# Reading substitutions in a nanobody against a DUF6950 protein

The surface this nanobody covers lies on a DUF6950 domain-containing protein from Rhodobacterales. It joins one face of a helix to largely nonpolar strands, with glutamates at one edge. All structures and effects described here are a model's predictions, plausible but untested by experiment.

Target sequence: MTRKTLGWQNRLTAYLAASATAPFRPGTLDCATFAAGAVEAMTGVDLAAEWRGRYRTLEAGRAMLAEAGFADQVDLVASLLTEVPPSMAHAGDVAVVEEGETVGLGIVQGEMIYVVTPAAGFGLVPRDRMVRAFSV

Starting nanobody: EVQLVESGGGVVQPGGSLRLSCAASGFSILYARLYWYRQAAGIERELIASIFFFDITNYVDSVKGRFTISRDNSENTMYLQMNSLRAEDTGLYYCAAEEFGLTGNEFYWGQGTLVTVSS

Predicted structure:
Amino acid sequence: MTRKTLGWQNRLTAYLAASATAPFRPGTLDCATFAAGAVEAMTGVDLAAEWRGRYRTLEAGRAMLAEAGFADQVDLVASLLTEVPPSMAHAGDVAVVEEGETVGLGIVQGEMIYVVTPAAGFGLVPRDRMVRAFSV
Amino acid sequence: EVQLVESGGGVVQPGGSLRLSCAASGFSILYARLYWYRQAAGIERELIASIFFFDITNYVDSVKGRFTISRDNSENTMYLQMNSLRAEDTGLYYCAAEEFGLTGNEFYWGQGTLVTVSS
């Protein structure tokens, strides 16, 4: 069972700050590996261990998910973490955010959700963009 | 309608100080990367300071230690504190904002405020 360990708040904050200046790179820092890295910072467990460093394009990453039986990265997260209502999401939880047809994974912290996307890199969206949430 | 309105420019002697303000409307600066640019006569517009998430700041070498970028999210306003001003700091100062979007960022410009450093 994946659980936060002592000092997780500081480790999460440090991880988010480091991600803010890192380049977007499929397989290293993309929306899925960003979320998994935050979970690892809080818990010591890398939920993306089988995927990290194993692909260099988003297309290859999606192909790996499909081969493993997942429709997308949200399907993968749903298989690993307990879903909670967005209104009950708290700091460190994984959020699904939407804008039009674009879907992203992010990390809740207060009234903000931190995201990493290919188009914009690291950024923030308001909490009201969260459509699903998963407890960490 | 998105607007960025700079203020605080003026005439100042070398060694003096000015504080520029950039009031934003139509979007929240909380979700944006924020920048100050300047443009001297005959030169291309130059990025001089930026403030990103977690108040991560960057400065070009020519202003480092003299200028401080900051923001007040509750006032939706960004600032540039300029100390130890030099003649070479004379120019038109622009604020800019890059608002994050999942499908791409939007970039907004102010109209500029003039700073003149002369004896």
């Amino acid at each position: 069972m994946t659980r936060k360990t002592l000092g997780w708040q500081n480790r999460l904050t440090a991880y988010l700050a480091a991600s803010a200046t890192a380049p977007f790179r499929p397989g290293t820092l993309d929306c899925a590996t960003f979320a998994a890295g935050a979970v690892e910072a809080m818990t010591g467990v890398d939920l993306a261990a089988e995927w990290r460093g194993r692909y260099r394009t988003l297309e290859a990453g999606r192909a790996m998910l499909a081969e493993a039986g997942f429709a997308d990265q949200v399907d993968l997260v749903a298989s690993l973490l307990t879903e909670v209502p967005p209104s009950m999401a708290h700091a460190g939880d994984v959020a699904v955010v939407e804008e039009g047809e674009t879907v992203g994974l992010g990390i809740v912290q207060g009234e903000m959700i931190y995201v990493v996307t290919p188009a914009a890199g690291f950024g923030l969206v308001p909490r009201d963009r969260m459509v699903r949430a998963f407890s960490v | 309608e998105v607007q960025l309105v700079e203020s605080g420019g003026g005439v100042v002697q070398p060694g003096g100080s000015l504080r520029l303000s950039c009031a934003a409307s139509g979007f929240s600066i909380l979700y944006a990367r924020l920048y100050w640019y300047r443009q001297a006569a005959g030169i291309e517009r130059e990025l001089i300071a930026s403030i990103f998430f977690f108040d991560i700041t960057n400065y070009v070498d020519s202003v480092k230690g003299r200028f401080t970028i900051s923001r007040d999210n509750s006032e939706n306003t960004m600032y540039l504190q300029m100390n130890s001003l030099r003649a070479e700091d004379t120019g038109l100062y622009y604020c800019a904002a890059e608002e994050f979007g999942l499908t791409g960022n939007e970039f907004y410009w102010g109209q500029g405020t003039l700073v003149t450093v002369s004896s």

Numbering runs sequentially along each chain, without an antibody scheme. Each candidate is made from and compared with the working design, the best so far. Substitutions are always in the nanobody, whose binding loops are CDR1, CDR2 and CDR3.

## Leu30Ile

Q: Leu30 in CDR1 rests against target Met112. What does its isomer, isoleucine, do?

A: It is predicted to strengthen binding and joins the working design. Ile30 only grazes Met112, and binder Thr103 loses a backbone hydrogen bond to target Glu99, so the contacts do not explain the gain.

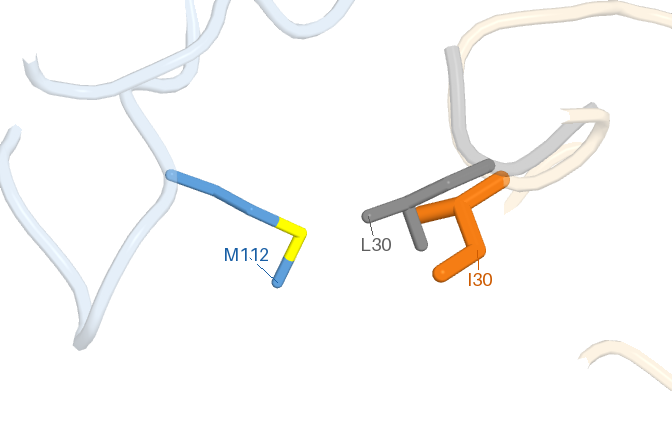
Leu30Ile beside target Met112, with the old side chain gray, the new one orange and target residues blue. The close-ups each come from a single predicted structure, whose polar contacts are dashed; the text goes by what most predictions agree on, which may be fewer bonds.

## Leu102Arg

Q: Leu102 in CDR3 contacts target Val97, Glu98, Glu99, Thr102 and Val125, and its backbone hydrogen-bonds to Glu99. How does arginine fare?

A: The modelled interaction gets weaker, so leucine stays. The candidate cannot be placed reliably. Despite the nearby glutamates, nonpolar packing may matter more here than complementary charge.

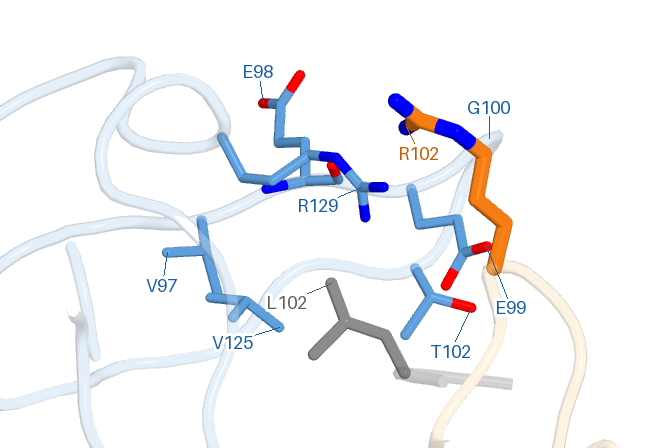
Leu102Arg laid onto the earlier design's pose, near target Val97, Glu98, Glu99 and Val125.

## Arg33Lys

Q: Arg33 in CDR1 hydrogen-bonds to the backbone of target Phe122. What happens with lysine?

A: Predicted affinity is essentially unchanged, and arginine is retained. Lys33 merely brushes Phe122, suggesting that the hydrogen bond contributes little.

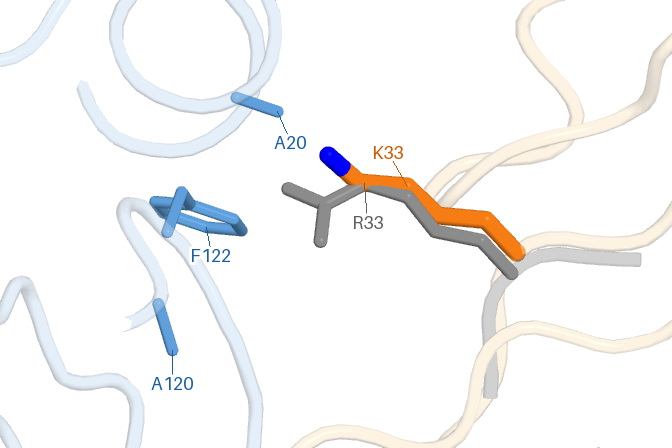
Arg33Lys with target Ala20, Ala120 and Phe122.

## Gly104Pro

Q: Gly104 in CDR3 lightly touches target Ala119 and Ala120. What follows from proline here?

A: It is expected to reduce affinity greatly, and glycine stays. No dependable binding arrangement emerges. Proline's ring may forbid a backbone shape that glycine allows.

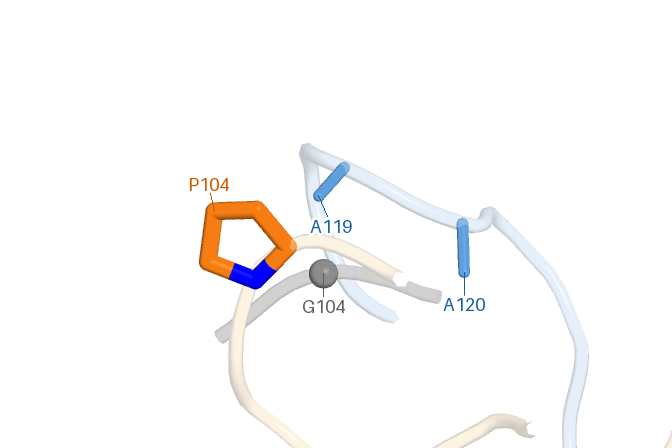
Gly104Pro beside target Ala119 and Ala120.

## Phe100Ile

Q: Phe100 in CDR3 lies across target Val115, Ala120 and the strand from Phe122 to Val125. How does isoleucine compare?

A: It is predicted to weaken binding and is set aside. Ile100 keeps only Ala120 and Gly123. Binder Arg33 and Thr103 gain hydrogen bonds, but these apparently cannot replace the ring's broad coverage.

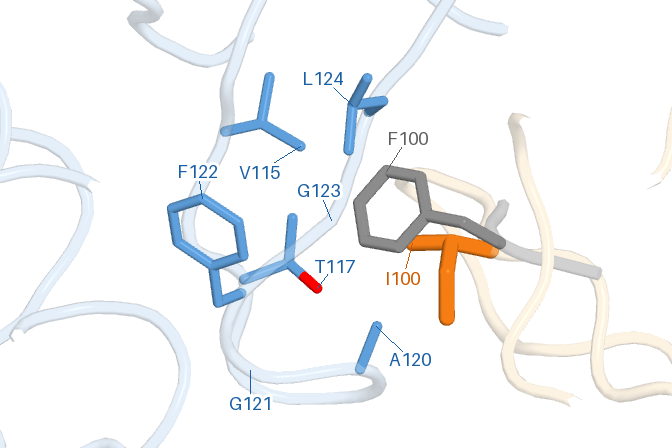
Phe100Ile with target Val115, Ala120, Phe122 and Gly123.

## Asn105Asp

Q: Asn105 in CDR3 sits against target Ala120. What does the similarly shaped aspartate do?

A: The modelled interaction gets much weaker, so asparagine remains. The candidate's placement is uncertain. Because size hardly changes, the negative charge or the loss of a hydrogen-bond donor is a plausible cause.

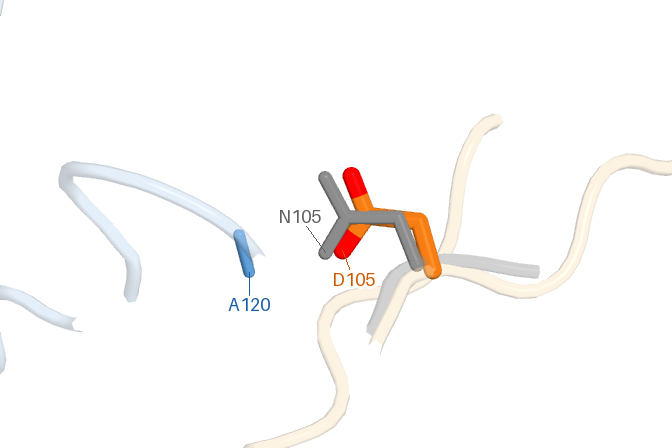
Asn105Asp beside target Ala120.

## Phe52Trp/Thr103Ser

Q: Phe52 in CDR2 has no consistent target contact, while Thr103 in CDR3 skims target Glu99, Thr102 and Ala119. What comes of enlarging the first and trimming the second?

A: The pair is expected to enhance affinity, and both enter the working design. Trp52 reaches target Thr21, Ser103 keeps the same light contacts, and the backbone of binder Leu102 gains a hydrogen bond to target Thr117. The larger ring may help, but neither substitution is tested alone.

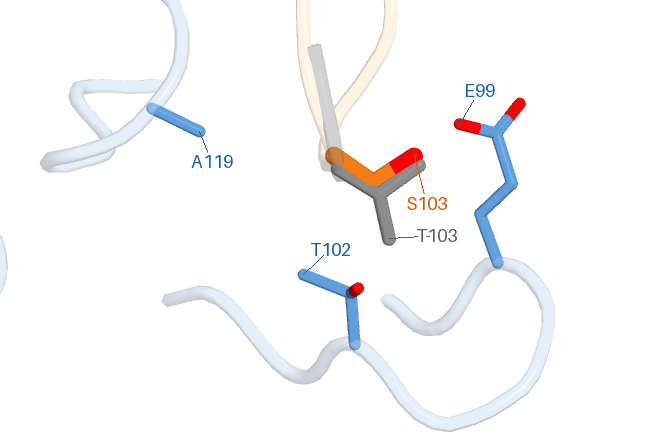
Thr103Ser with target Glu99, Thr102 and Ala119.

## Gly104Thr

Q: Gly104 still grazes target Ala119 and Ala120. How does threonine fare in this part of CDR3?

A: It is predicted to weaken binding, and glycine is kept. Thr104 brushes only Ala119. Binder Phe100 trades target Leu124 for Thr117, while the newly gained contacts of binder Trp52 and Leu102 disappear. A side chain here may shift how the nanobody sits.

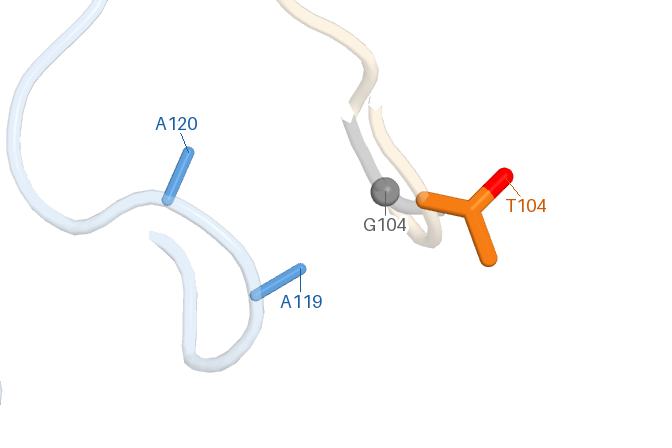
Gly104Thr beside target Ala119 and Ala120.

## Phe54Val

Q: Phe54 in CDR2 meets Leu16, Ala17 and Ala20 on the target's helix, and Tyr114 and Phe122 on its strands. What happens with valine?

A: The modelled interaction gets far weaker, and the candidate is dropped. Val54 makes no lasting contact, and binder Trp52 and Ile56 both lose target Thr21, although binder Ile30 gains target Met112. Valine is probably too short to bridge helix and strands.

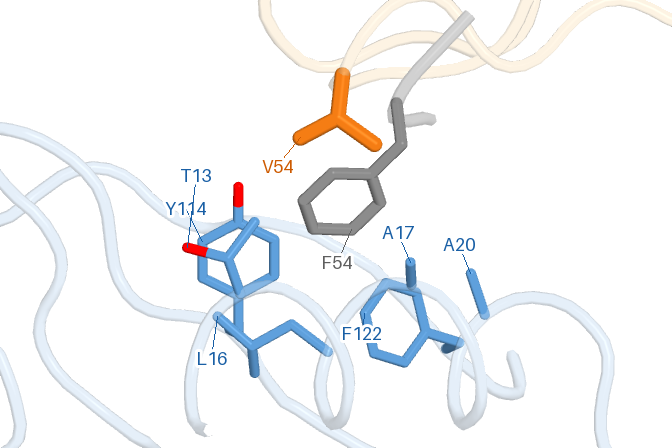
Phe54Val with target Leu16, Ala17, Ala20, Tyr114 and Phe122.

## Leu102Lys/Gly104Ile

Q: In CDR3, Leu102 contacts target Val97 to Glu99, Thr102, Val115 and Val125, with backbone hydrogen bonds to Glu99 and Thr117. Binder Gly104 skims target Ala119 and Ala120. What do lysine and isoleucine do together?

A: They are expected to reduce affinity sharply, and neither is kept. The model settles on no trustworthy complex. Either could be responsible, given the earlier results for a charge at 102 and side chains at 104.

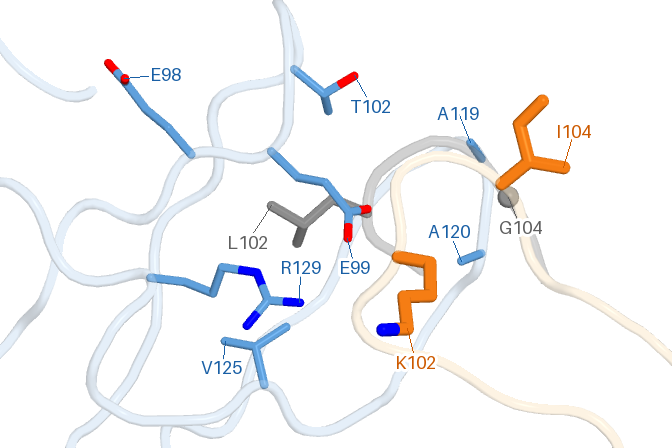
Leu102Lys/Gly104Ile laid onto the earlier design's pose, near target Glu98, Glu99, Ala119 and Ala120.

## Phe53Thr

Q: Phe53 in CDR2 covers target Phe122, Gly123 and Leu124. How does the smaller, more polar threonine compare?

A: It is predicted to strengthen binding and is carried forward. Thr53 touches only Leu124, but neighbouring binder Trp52 leaves target Thr21, settles against Phe122 and Gly123, and hydrogen-bonds to the backbone of target Ala20. Binder Phe54 and Leu102 lose target Phe122 and Val125, respectively. The smaller residue probably makes room for the tryptophan.

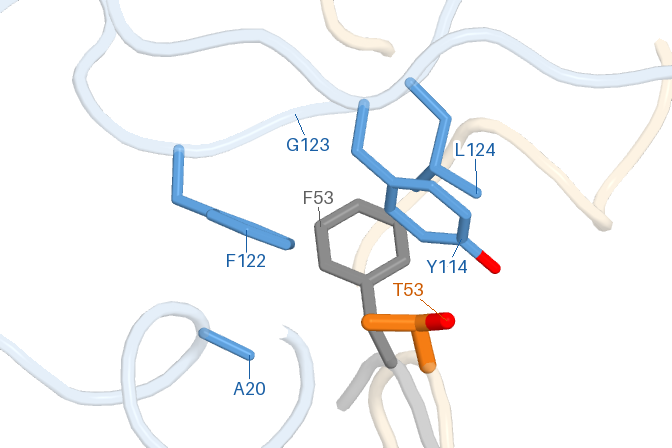
Phe53Thr with target Ala20, Phe122, Gly123 and Leu124.

## Phe100Tyr

Q: Phe100 in CDR3 still spans target Val115, Ala120 and Phe122 to Val125. What does adding a hydroxyl do?

A: Predicted binding stays about level, and phenylalanine remains. Tyr100 keeps most of the packing and hydrogen-bonds to target Thr117 and the backbone of Gly121, while binder Arg33 loses its hydrogen bond. The new bonds may only repay that loss and the cost of taking the hydroxyl out of water.

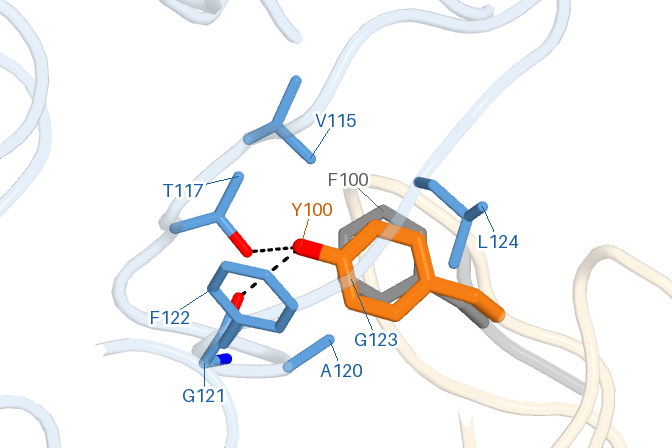
Phe100Tyr with target Val115, Thr117, Gly121 and Phe122.

## Phe54Asp

Q: Phe54 in CDR2 now contacts target Leu16, Ala17 and Tyr114. What follows from aspartate?

A: It is expected to reduce affinity greatly and is discarded. Its contacts cannot be predicted with confidence, but a short, charged side chain probably suits this nonpolar patch poorly.

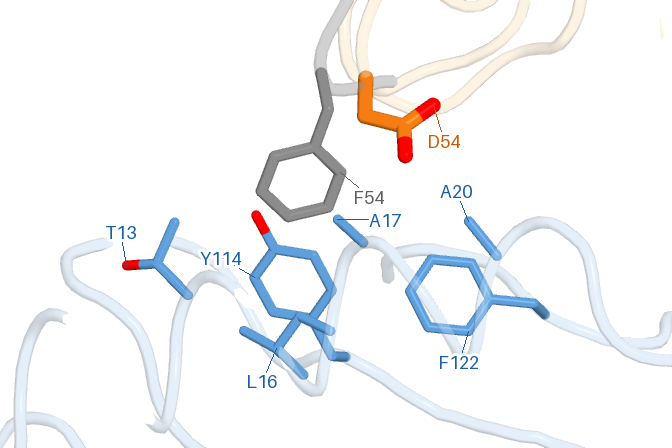
Phe54Asp with target Leu16, Ala17 and Tyr114.

## Thr53Ile/Gly104Val

Q: Thr53 in CDR2 rests on target Leu124, and Gly104 in CDR3 brushes target Ala119 and Ala120. What if both become branched and nonpolar?

A: The modelled interaction gets much weaker, so the working design stands. Ile53 adds target Ala20, Tyr114 and Phe122, Val104 has no stable contact, and binder Arg33 and Trp52 lose their hydrogen bonds. Earlier candidates cast suspicion on replacing glycine, though Ile53 could also crowd Trp52.

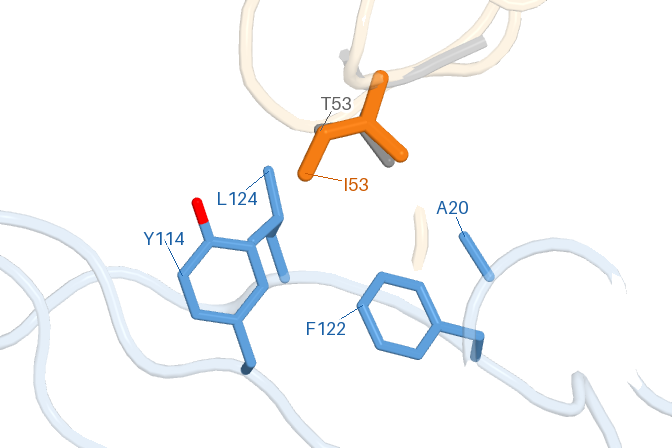
Thr53Ile with target Ala20, Tyr114, Phe122 and Leu124.

## Phe54Ile

Q: Phe54 links CDR2 to target Leu16, Ala17 and Tyr114. How does isoleucine, also hydrophobic, fare?

A: It is predicted to weaken binding severely, and phenylalanine stays. Ile54 retains only Tyr114. Binder Trp52 loses its hydrogen bond and its contact with target Gly123, and binder Ile56 loses target Thr21. The site appears to need the ring's reach and flat shape as well as its hydrophobicity.

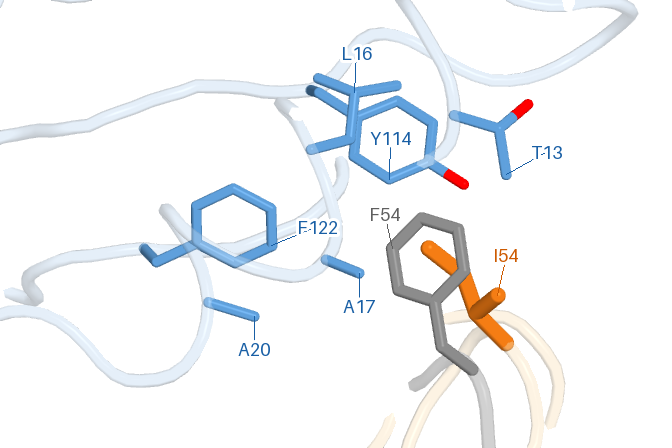
Phe54Ile with target Leu16, Ala17 and Tyr114.

## Tyr31Trp

Q: Tyr31 in CDR1 lies against target Met112, Leu124, Val125 and Pro126. What does a larger aromatic do?

A: Tryptophan is expected to reduce affinity and is not adopted. It touches the same residues, but binder Arg33 loses its hydrogen bond and binder Phe100 loses target Leu124. The extra bulk may nudge its neighbours out of place.

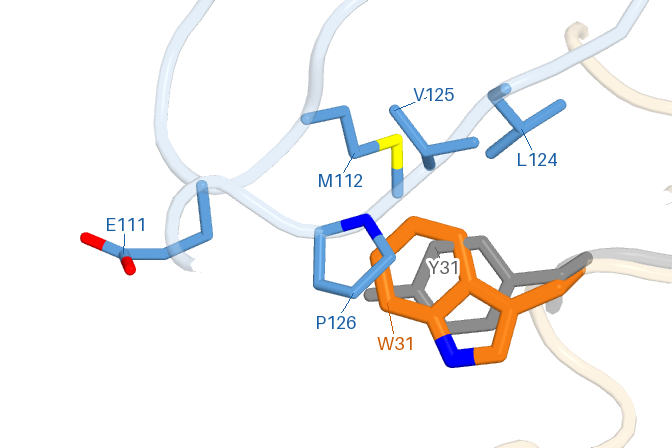
Tyr31Trp with target Met112, Leu124, Val125 and Pro126.

## Ser103Asp

Q: Ser103 in CDR3 now sits against target Thr102. How does aspartate compare?

A: The modelled interaction gets weaker, so serine is retained. Asp103 only skims target Thr102 and Ala119, while binder Arg33 loses its hydrogen bond and binder Phe100 loses target Leu124. Repulsion from nearby target Glu99 may contribute.

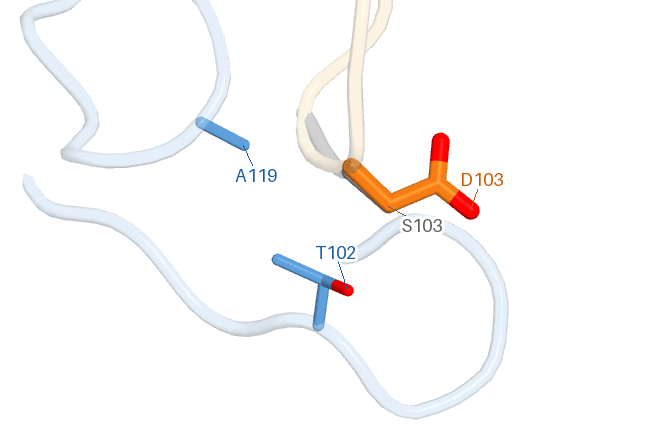
Ser103Asp beside target Thr102 and Ala119.

## Phe100Pro

Q: Phe100 in CDR3 covers target Val115, Ala120 and Phe122 to Val125. What happens with proline?

A: It is predicted to weaken binding greatly and is rejected. No reliable bound structure emerges. Proline removes the aromatic surface and probably distorts the loop too.

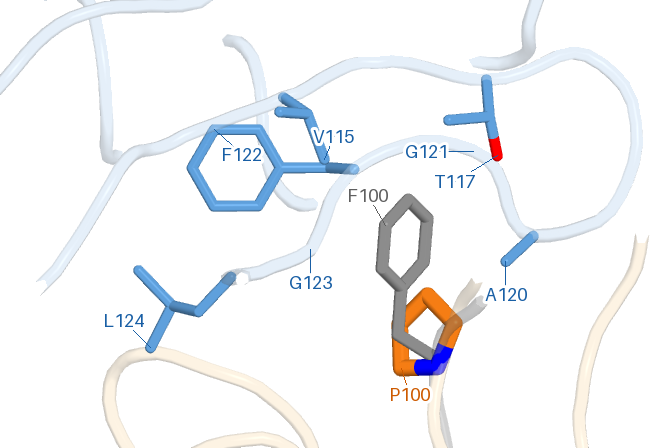
Phe100Pro with target Val115, Ala120, Phe122 and Leu124.

## Leu30Ile/Phe52Trp/Phe53Thr/Thr103Ser

The best design in the series carries these substitutions and is predicted to bind far more strongly than the start, with a confidently modelled interface.

Final sequence: EVQLVESGGGVVQPGGSLRLSCAASGFSIIYARLYWYRQAAGIERELIASIWTFDITNYVDSVKGRFTISRDNSENTMYLQMNSLRAEDTGLYYCAAEEFGLSGNEFYWGQGTLVTVSS

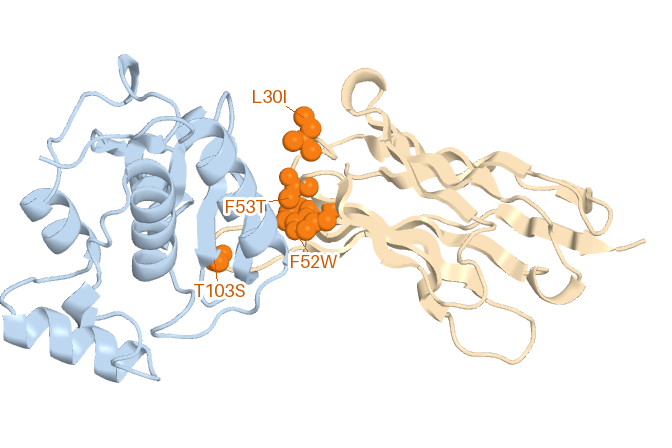
The whole final complex, with the target pale blue, the binder pale orange and side chains that differ from the start as orange spheres.

## What this target wants from a binder

The predictions favor an aromatic core. Binder Phe54 bridges the target's helix and strands, Phe100 covers the strands (tyrosine does about as well), and Tyr31 suits the patch around target Met112 better than tryptophan. In CDR2, they favor Trp52 beside a small Thr53, which seems to let the tryptophan both pack and hydrogen-bond. Binder Ile56 adds contact with the helix, and position 33 accepts arginine or lysine.

In CDR3, the favored pattern is nonpolar Leu102, small uncharged Ser103, flexible Gly104 and neutral Asn105. The predictions argue against removing the aromatic rings at binder positions 54 and 100, adding a side chain at 104, placing positive charge at 102, or placing aspartate at 54, 103 or 105.